# Interface changes in a minibinder against a bacterial helix-turn-helix protein

The starting design was a 71-residue minibinder that laid two helices and their connecting loop against a bacterial helix-turn-helix protein. All structures and effects on binding were computed from predicted interfaces rather than measured.

Target sequence: MTPNPVSDLGGYLKEQRQQAQLSLRQLAERSGISNPYLSQIERGLKKPSAEILQSLAKGLRISAEQLYVQAGILDEVGEAEAMIDTRVAIKSDPLLTAKQRKVLLDLYSSFLDE

Starting design: SAEERIEEAYRAYLKEQELNREMGREVVANLRAHGFSEEDVEAVRADARDEAENITRIFENKVAQILAEAQ

Computed backbone of the complex, before any changes:
């Protein structure tokens, strides 16, 4: 098994669509996008927004989180654990100064290296 | 009737195939307008052929369903 699908969103979408026995036109209609646009998404020539990914997931009856992972919007975590990494939370906290951020990151990392 | 439902499914199948061919032409035109390679164009044409096979499978499954329901 070679489950490294980080950059193959289009192939994943096509596979899910065909398993659902949907034509490209039918999925495009359900998702509110044009046939050419969906074709280009499936070929990897266009990268859809998160909003478009939600519409595609609804049309396919699959988890939007799985599409976000395939699109590189979310880290590859379990569907039930769509949690923010603690270090990402520290790095992006608007209430922390740069100094406070560095101290917290260094300390947290030392616990994980143990 | 089953016959009427199968005829309706067949006409929908023909329309889907025509729409797939039109979409293929539109995507190729878009790629050429944006300077994509001949290899990219050929890949999209191959995708359109694969989609034609998918449309055929959907039709065959629909016919099988209609016949099963007519039992």
């Amino acid at each position: 098994m070679t489950p490294n699908p980080v950059s193959d969103l289009g192939g994943y979408l096509k596979e899910q669509r065909q398993q659902a026995q949907l034509s490209l036109r039918q999925l495009a209609e359900r998702s509110g996008i044009s046939n050419p646009y969906l074709s280009q998404i499936e070929r990897g020539l266009k990268k859809p927004s998160a909003e478009i990914l939600q519409s595609l997931a609804k049309g396919l009856r699959i988890s939007a989180e799985q599409l976000y992972v395939q699109a590189g919007i979310l880290d590859e975590v379990g569907e039930a654990e769509a949690m923010i990494d603690t270090r990402v939370a520290i790095k992006s906290d608007p209430l922390l100064t740069a100094k406070q951020r560095k101290v917290l990151l260094d300390l947290y990392s030392s616990f994980l290296d143990e | 009737s089953a016959e009427e439902r199968i005829e309706e499914a067949y006409r929908a199948y023909l329309k889907e195939q025509e729409l797939n061919r039109e979409m293929g032409r539109e995507v190729v035109a878009n790629l050429r307008a944006h300077g994509f390679s001949e290899e990219d164009v050929e890949a999209v044409r191959a995708d359109a052929r694969d989609e034609a096979e998918n449309i055929t499978r959907i039709f065959e499954n629909k016919v099988a369903q209609i016949l099963a329901e007519a039992q």

On binder helix 1, E16 formed a salt bridge with target R25 and a hydrogen bond with target S23, while M23, E26 and V27 gathered around target P36. Binder L31 and the loop residue F36 rested on target L45. Along helix 2, D47, D50 and E51 faced the target's basic K14, R17 and R43, and binder N54, I58 and N61 followed the target from Q18 into the loop at Q21 to S23.

## 1. V27A and D47L

Together, binder changes V27A and D47L were predicted to strongly disfavor complex formation. V27 had rested against target P36, and D47 had formed salt bridges with target K14 and R43. Leucine cannot pair with those charges, a plausible cost, but the mutant could not be placed reliably and neither change was isolated.

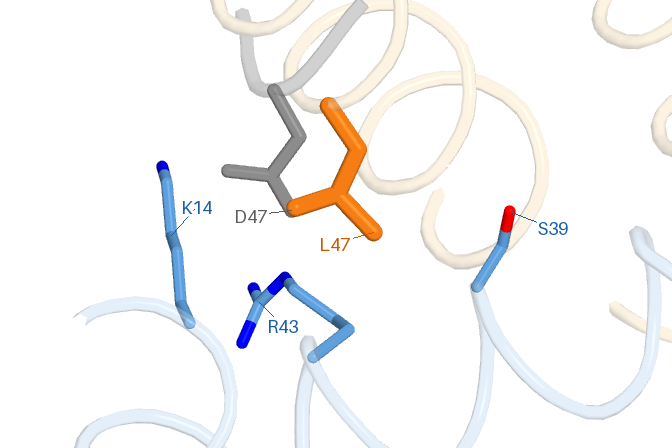
D47L near target K14, S39 and R43, with the old side chain in gray, the new one in orange and target residues in blue. These views use one predicted model apiece and draw its polar contacts as dashes; only those that persist from model to model count as bonds in the text.

## 2. D47N and R57H

Set against the working design, still the starting sequence, the D47N/R57H mutant showed far inferior predicted binding. Its position on the target was uncertain. Binder R57 had only grazed target Q18, so suspicion fell on D47N, which kept roughly the shape of aspartate but removed the charge facing target K14 and R43.

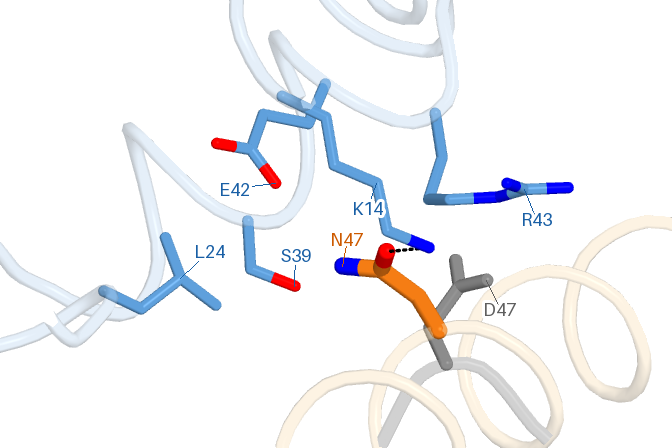
D47N beside target K14, L24, S39, E42 and R43.

## 3. L19I, L31F and I58V

In the model, L19I, L31F and I58V rendered the binder much less sticky toward the target. L19 had brushed target R25, L31 had met target L45, and I58 had covered target Q21, L22 and S23. All three stayed hydrophobic, suggesting that shape mattered, although no dependable complex emerged to show where.

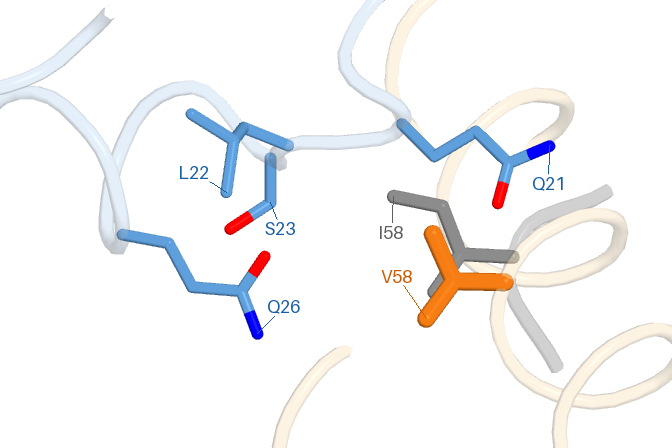
I58V with target Q21, L22, S23 and Q26.

## 4. E16I, L31V and A43I

With E16I, L31V and A43I, the binder's predicted hold on the target was far weaker, and its placement was unresolved. E16I removed the carboxylate that had engaged target S23 and R25, and L31V shortened the side chain on target L45. A43I added bulk where the binder had made a backbone hydrogen bond to target R43. Any of these could have contributed.

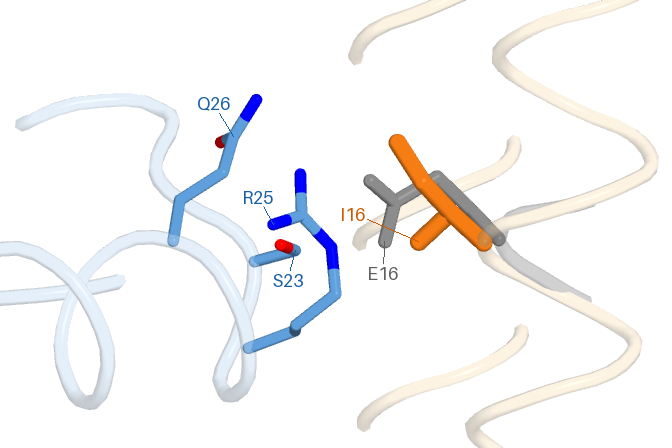
E16I overlaid on the earlier design's pose, with target S23, R25 and Q26.

## 5. E16K, L31I and A43I

The combination of E16K, L31I and A43I was likely a major setback. No trustworthy arrangement was obtained, but lysine in place of E16 would be expected to repel target R25. The reshaped residue 31 and enlarged residue 43 may also have fitted poorly near target L45 and R43.

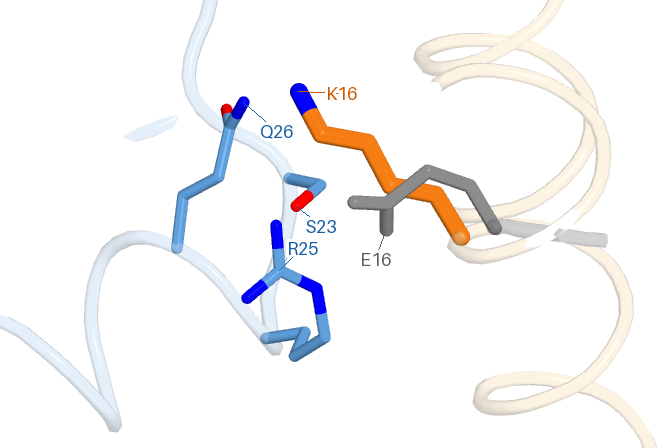
E16K overlaid on the earlier design's pose, near target S23, R25 and Q26.

## 6. E16H and M23Y

E16H with M23Y was computed to disfavor complex formation heavily, leaving no clear binding mode. Histidine lacks the negative charge that E16 had offered target R25. The flexible M23 had fitted against target N35, P36 and S39, where a rigid tyrosine ring may have been harder to accommodate.

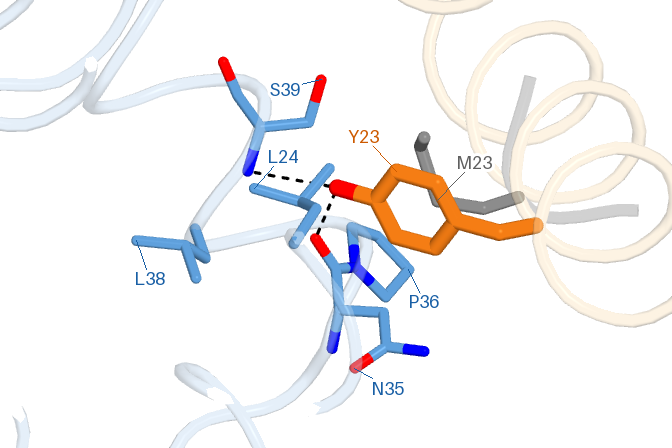
M23Y among target L24, N35, P36, L38 and S39.

## 7. A43G and N54H

The A43G/N54H mutant was compared with the working design, and its predicted binding was superior. G43 kept the backbone hydrogen bond to target R43. H54, like the asparagine before it, lay against target Q18 and hydrogen-bonded to the backbone of target L22.

These unchanged contacts did not explain the gain. Glycine may have allowed a closer approach, or the histidine ring may have offered a broader packing surface. Both changes entered the working design.

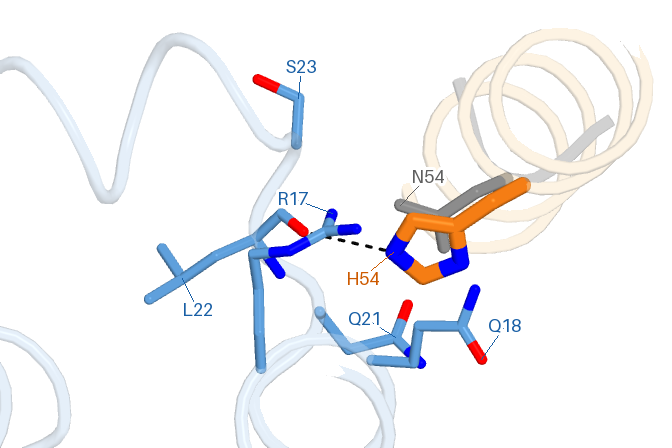
N54H with target R17, Q18, Q21, L22 and S23.

## 8. N30H, A48F and D50E

N30H, A48F and D50E made the modelled binder stickier toward the target. N30 had only skimmed target Q40, whereas H30 settled against target P36. A48 had lacked a steady partner, but F48 reached target L24. E50 retained the salt bridge with target K14, though not the hydrogen bond that D50 had made to target Q18.

Elsewhere, binder E16 gained packing against target S23 and Q26, and M23 shifted from target S39 to L24. Binder L31 left target L45, and I58 left target S23. Covering exposed leucine and proline surfaces with rings was a plausible source of the gain, although no change was tested alone. All three were carried forward.

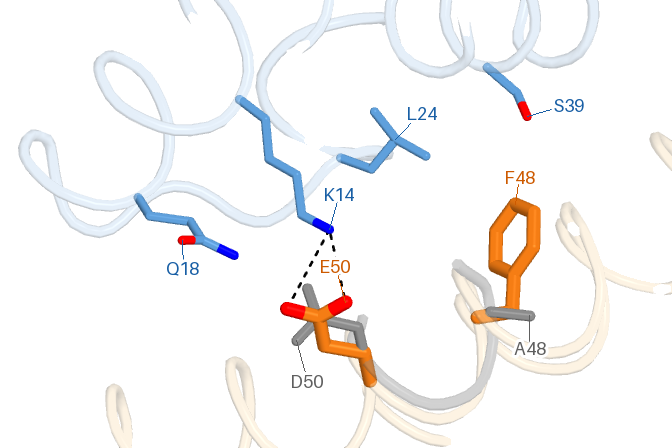
D50E and A48F beside target K14, Q18, L24 and S39.

## 9. E26D, F36G and I55L

In the mutant carrying E26D, F36G and I55L, the computed hold on the target was weaker. E26 had hydrogen-bonded to target N35 and leaned on target P36, but the shorter D26 held neither. G36 gave up target L45, and L55 only brushed target S23, against which I55 had packed.

Binder E16 also lost its contacts with target S23 and Q26. Gains elsewhere, including a salt bridge from binder D47 to target K14, apparently did not compensate, and the changes were dropped.

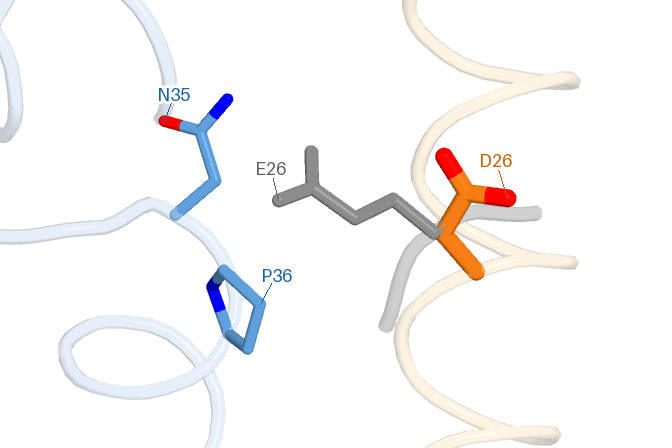
E26D next to target N35 and P36.

## 10. F36M and F48S

F36M together with F48S was likely a large step backward. M36 still met target L45, as the phenylalanine had, but S48 lost target L24. Packing of binder E51 on target L24 and binder I55 on target S23 also disappeared, while D47 gained a salt bridge to target K14. The pattern suggested that hydrophobic cover of target L24 mattered, without excluding a cost from F36M.

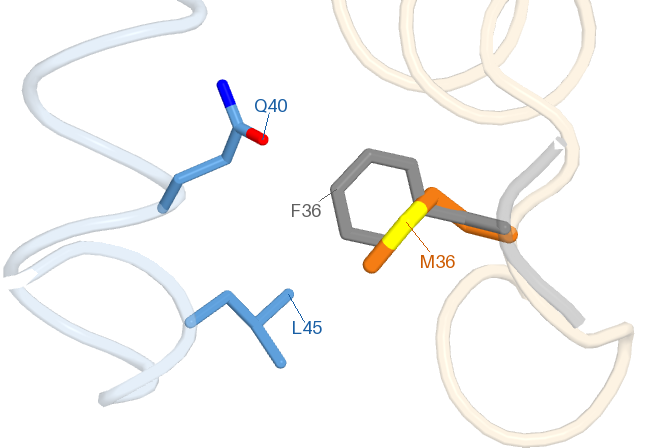
F36M with target Q40 and L45.

## 11. E26F, G43W and E51H

E26F, G43W and E51H were predicted to work strongly against complex formation, and the new contacts could not be established. E51 had paired with target R17, packed against target S23 and L24, and hydrogen-bonded to the latter's backbone. Losing its charge, losing the E26 hydrogen bond to target N35, or crowding target R43 with tryptophan could each have been costly.

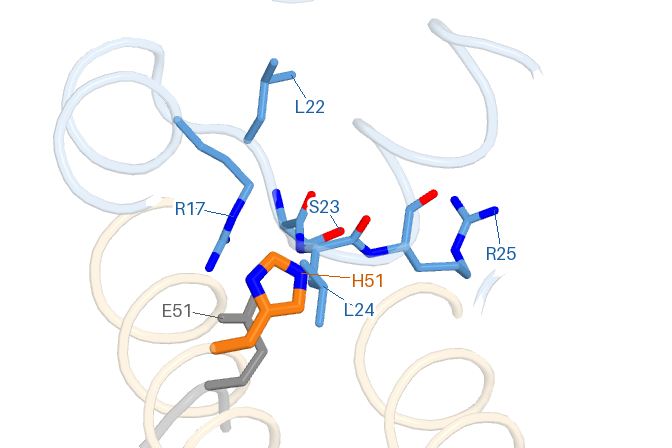
E51H overlaid on the earlier design's pose, with target R17, L22, S23, L24 and R25.

## 12. H30I and N61H

Relative to the working design, the H30I/N61H mutant was far inferior in modelled binding. H30 had lain against target P36, and N61 had hydrogen-bonded to target Q21. Branched isoleucine may have suited the proline less well than a flat ring, but without a reliable complex the size of the drop went unexplained.

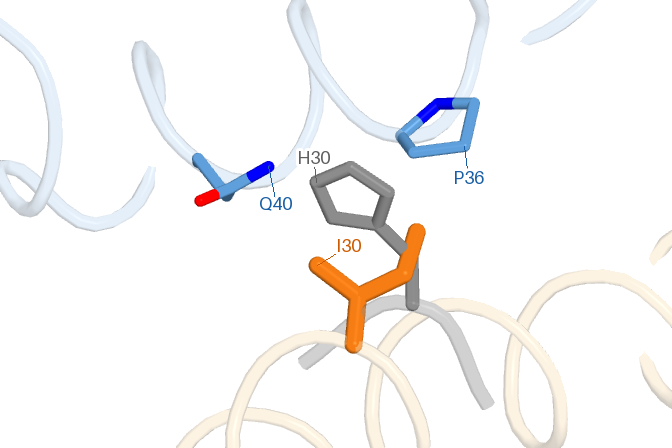
H30I near target P36 and Q40.

## 13. L19E, M23A and F36V

L19E, M23A and F36V left the binder much less sticky in the prediction. E19 preserved the packing of L19 against target R25 and added a salt bridge to it. However, A23 touched only target N35, where M23 had also reached target L24 and R25, and V36 fell short of target L45.

Binder E26 lost its hydrogen bond to target N35 as well, and E16 lost some packing. New charge pairs, including binder D47 with target K14, seemed unable to replace the missing hydrophobic bulk.

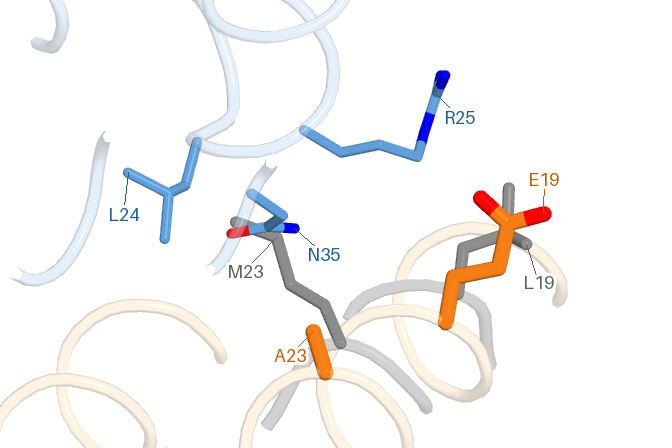
M23A and L19E with target L24, R25 and N35.

## 14. V44T and N61R

With V44T and N61R, the binder's predicted hold was essentially unchanged. T44, like the similarly shaped valine, made only glancing contact with target S39 and R43. R61 lay against target Q21 instead of hydrogen-bonding to it, suggesting that this bond was replaceable. Neither change was retained.

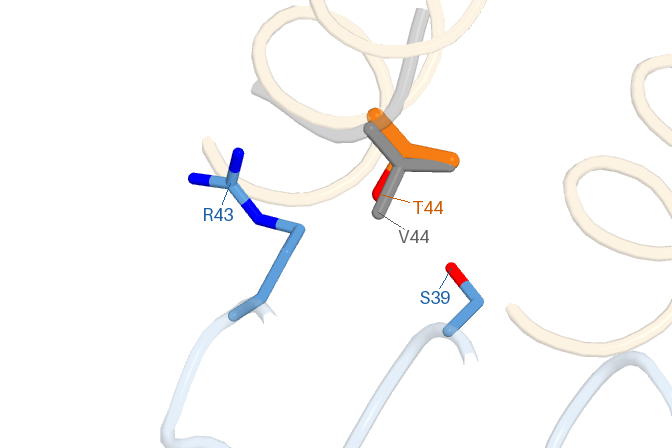
V44T beside target S39 and R43.

## 15. E51D and I58M

E51D with I58M was likely an improvement. D51 preserved the salt bridge to target R17, the packing on target S23 and L24, and the hydrogen bond to the latter's backbone. M58 covered target Q21 and L22, as I58 had.

The differences appeared elsewhere. Binder E16 gained a hydrogen bond to target Q26, F48 reached target S39, and E26 moved its packing from target P36 to N35. A shorter acid and a more flexible hydrophobic residue may have let the helices settle differently. Both changes joined the working design.

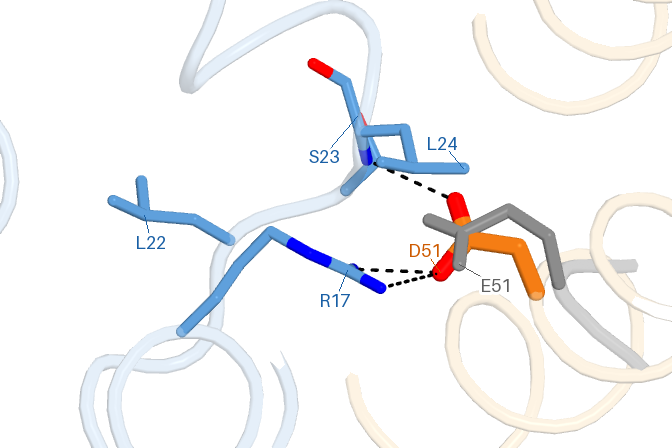
E51D with target R17, L22, S23 and L24.

## 16. D51Q and H54N

D51Q and H54N were computed to sharply disfavor complex formation, and the mutant had no well-defined position. Glutamine removed the charge that D51 had presented to target R17. Because N54 had earlier made the same contacts as H54 with target Q18 and L22, the lost acid seemed the likelier cause, though the reversion may have contributed.

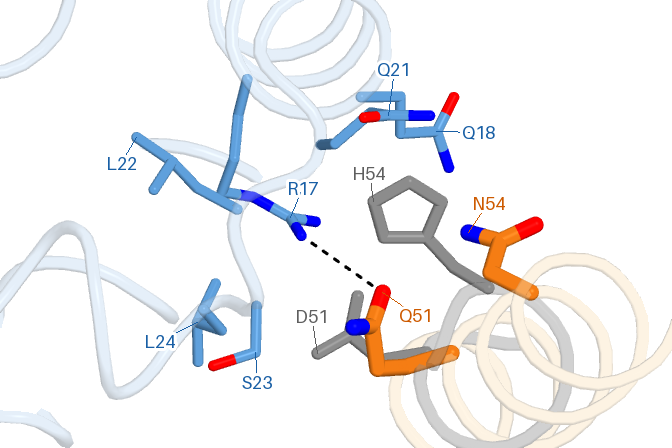
D51Q and H54N among target R17, Q18, Q21, L22, S23 and L24.

## 17. E16Y and D47Q

Judged against the working design, the E16Y/D47Q mutant had greatly inferior predicted binding. E16 had paired with target R25 and hydrogen-bonded to target S23 and Q26, while D47 had paired with target R43. No credible complex was found with the neutral replacements, consistent with a need for negative charge at one or both sites.

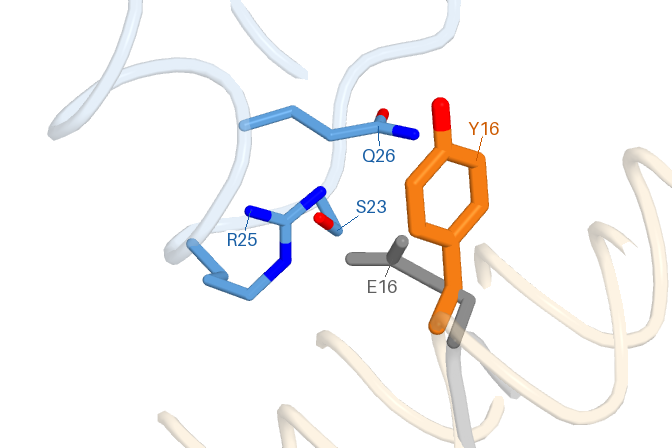
E16Y overlaid on the earlier design's pose, beside target S23, R25 and Q26.

## 18. D47N and E50K

As modelled, D47N and E50K rendered the binder far less sticky, and its placement was again uncertain. D47N neutralized the partner of target R43, and E50K reversed the charge facing target K14. Both would be expected to make helix 2 a poorer match for this basic surface.

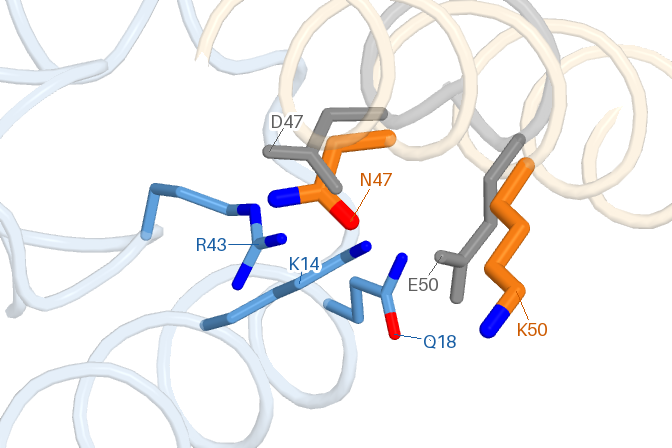
D47N and E50K with target K14, Q18 and R43.

## The final design and the target's preferences

Mutant 15 was the best design overall, with a confidently modelled interface and far better predicted binding than the start. It carried N30H, A43G, A48F, D50E, E51D, N54H and I58M.

Final design: SAEERIEEAYRAYLKEQELNREMGREVVAHLRAHGFSEEDVEGVRADFREDAEHITRMFENKVAQILAEAQ

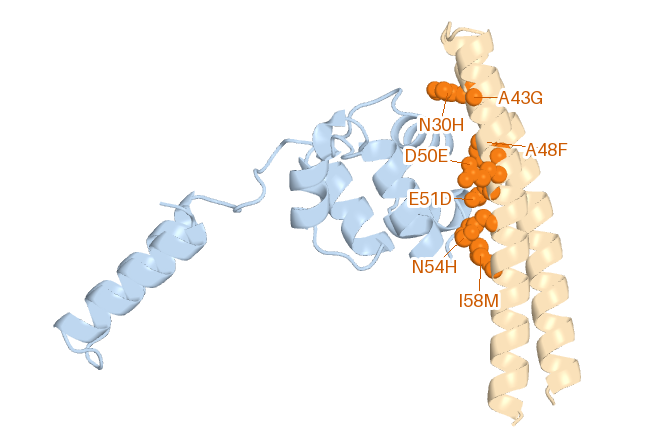
The final complex, with the target in pale blue, the binder in pale orange and side chains that differ from the start as orange spheres.

Every mutant combined several changes, so preferences at single positions remained inferences. Most consistently, the predictions favored acids opposite the target's basic residues: binder E16 with target R25, D47 with target R43, E50 with target K14, and D51 with target R17. Either acid could make the salt bridge at binder positions 50 and 51, but every mutant that removed one of these four charges fared far worse.

Around those charges, the predictions favored substantial hydrophobic side chains, with binder M23 and F48 on target L24, F36 on target L45, and M58 along target Q21 and L22. Histidine suited binder position 30, against target P36, and position 54, beside target Q18 and the L22 backbone. Glutamate at binder position 26 reached target N35, and a small residue suited position 43. Positions 44 and 61 showed some latitude, accepting threonine and arginine together.

The changes to avoid, by these predictions, were neutralizing or reversing the four acids, placing bulk at binder position 43, and shrinking the hydrophobic side chains at binder positions 23, 36 and 48.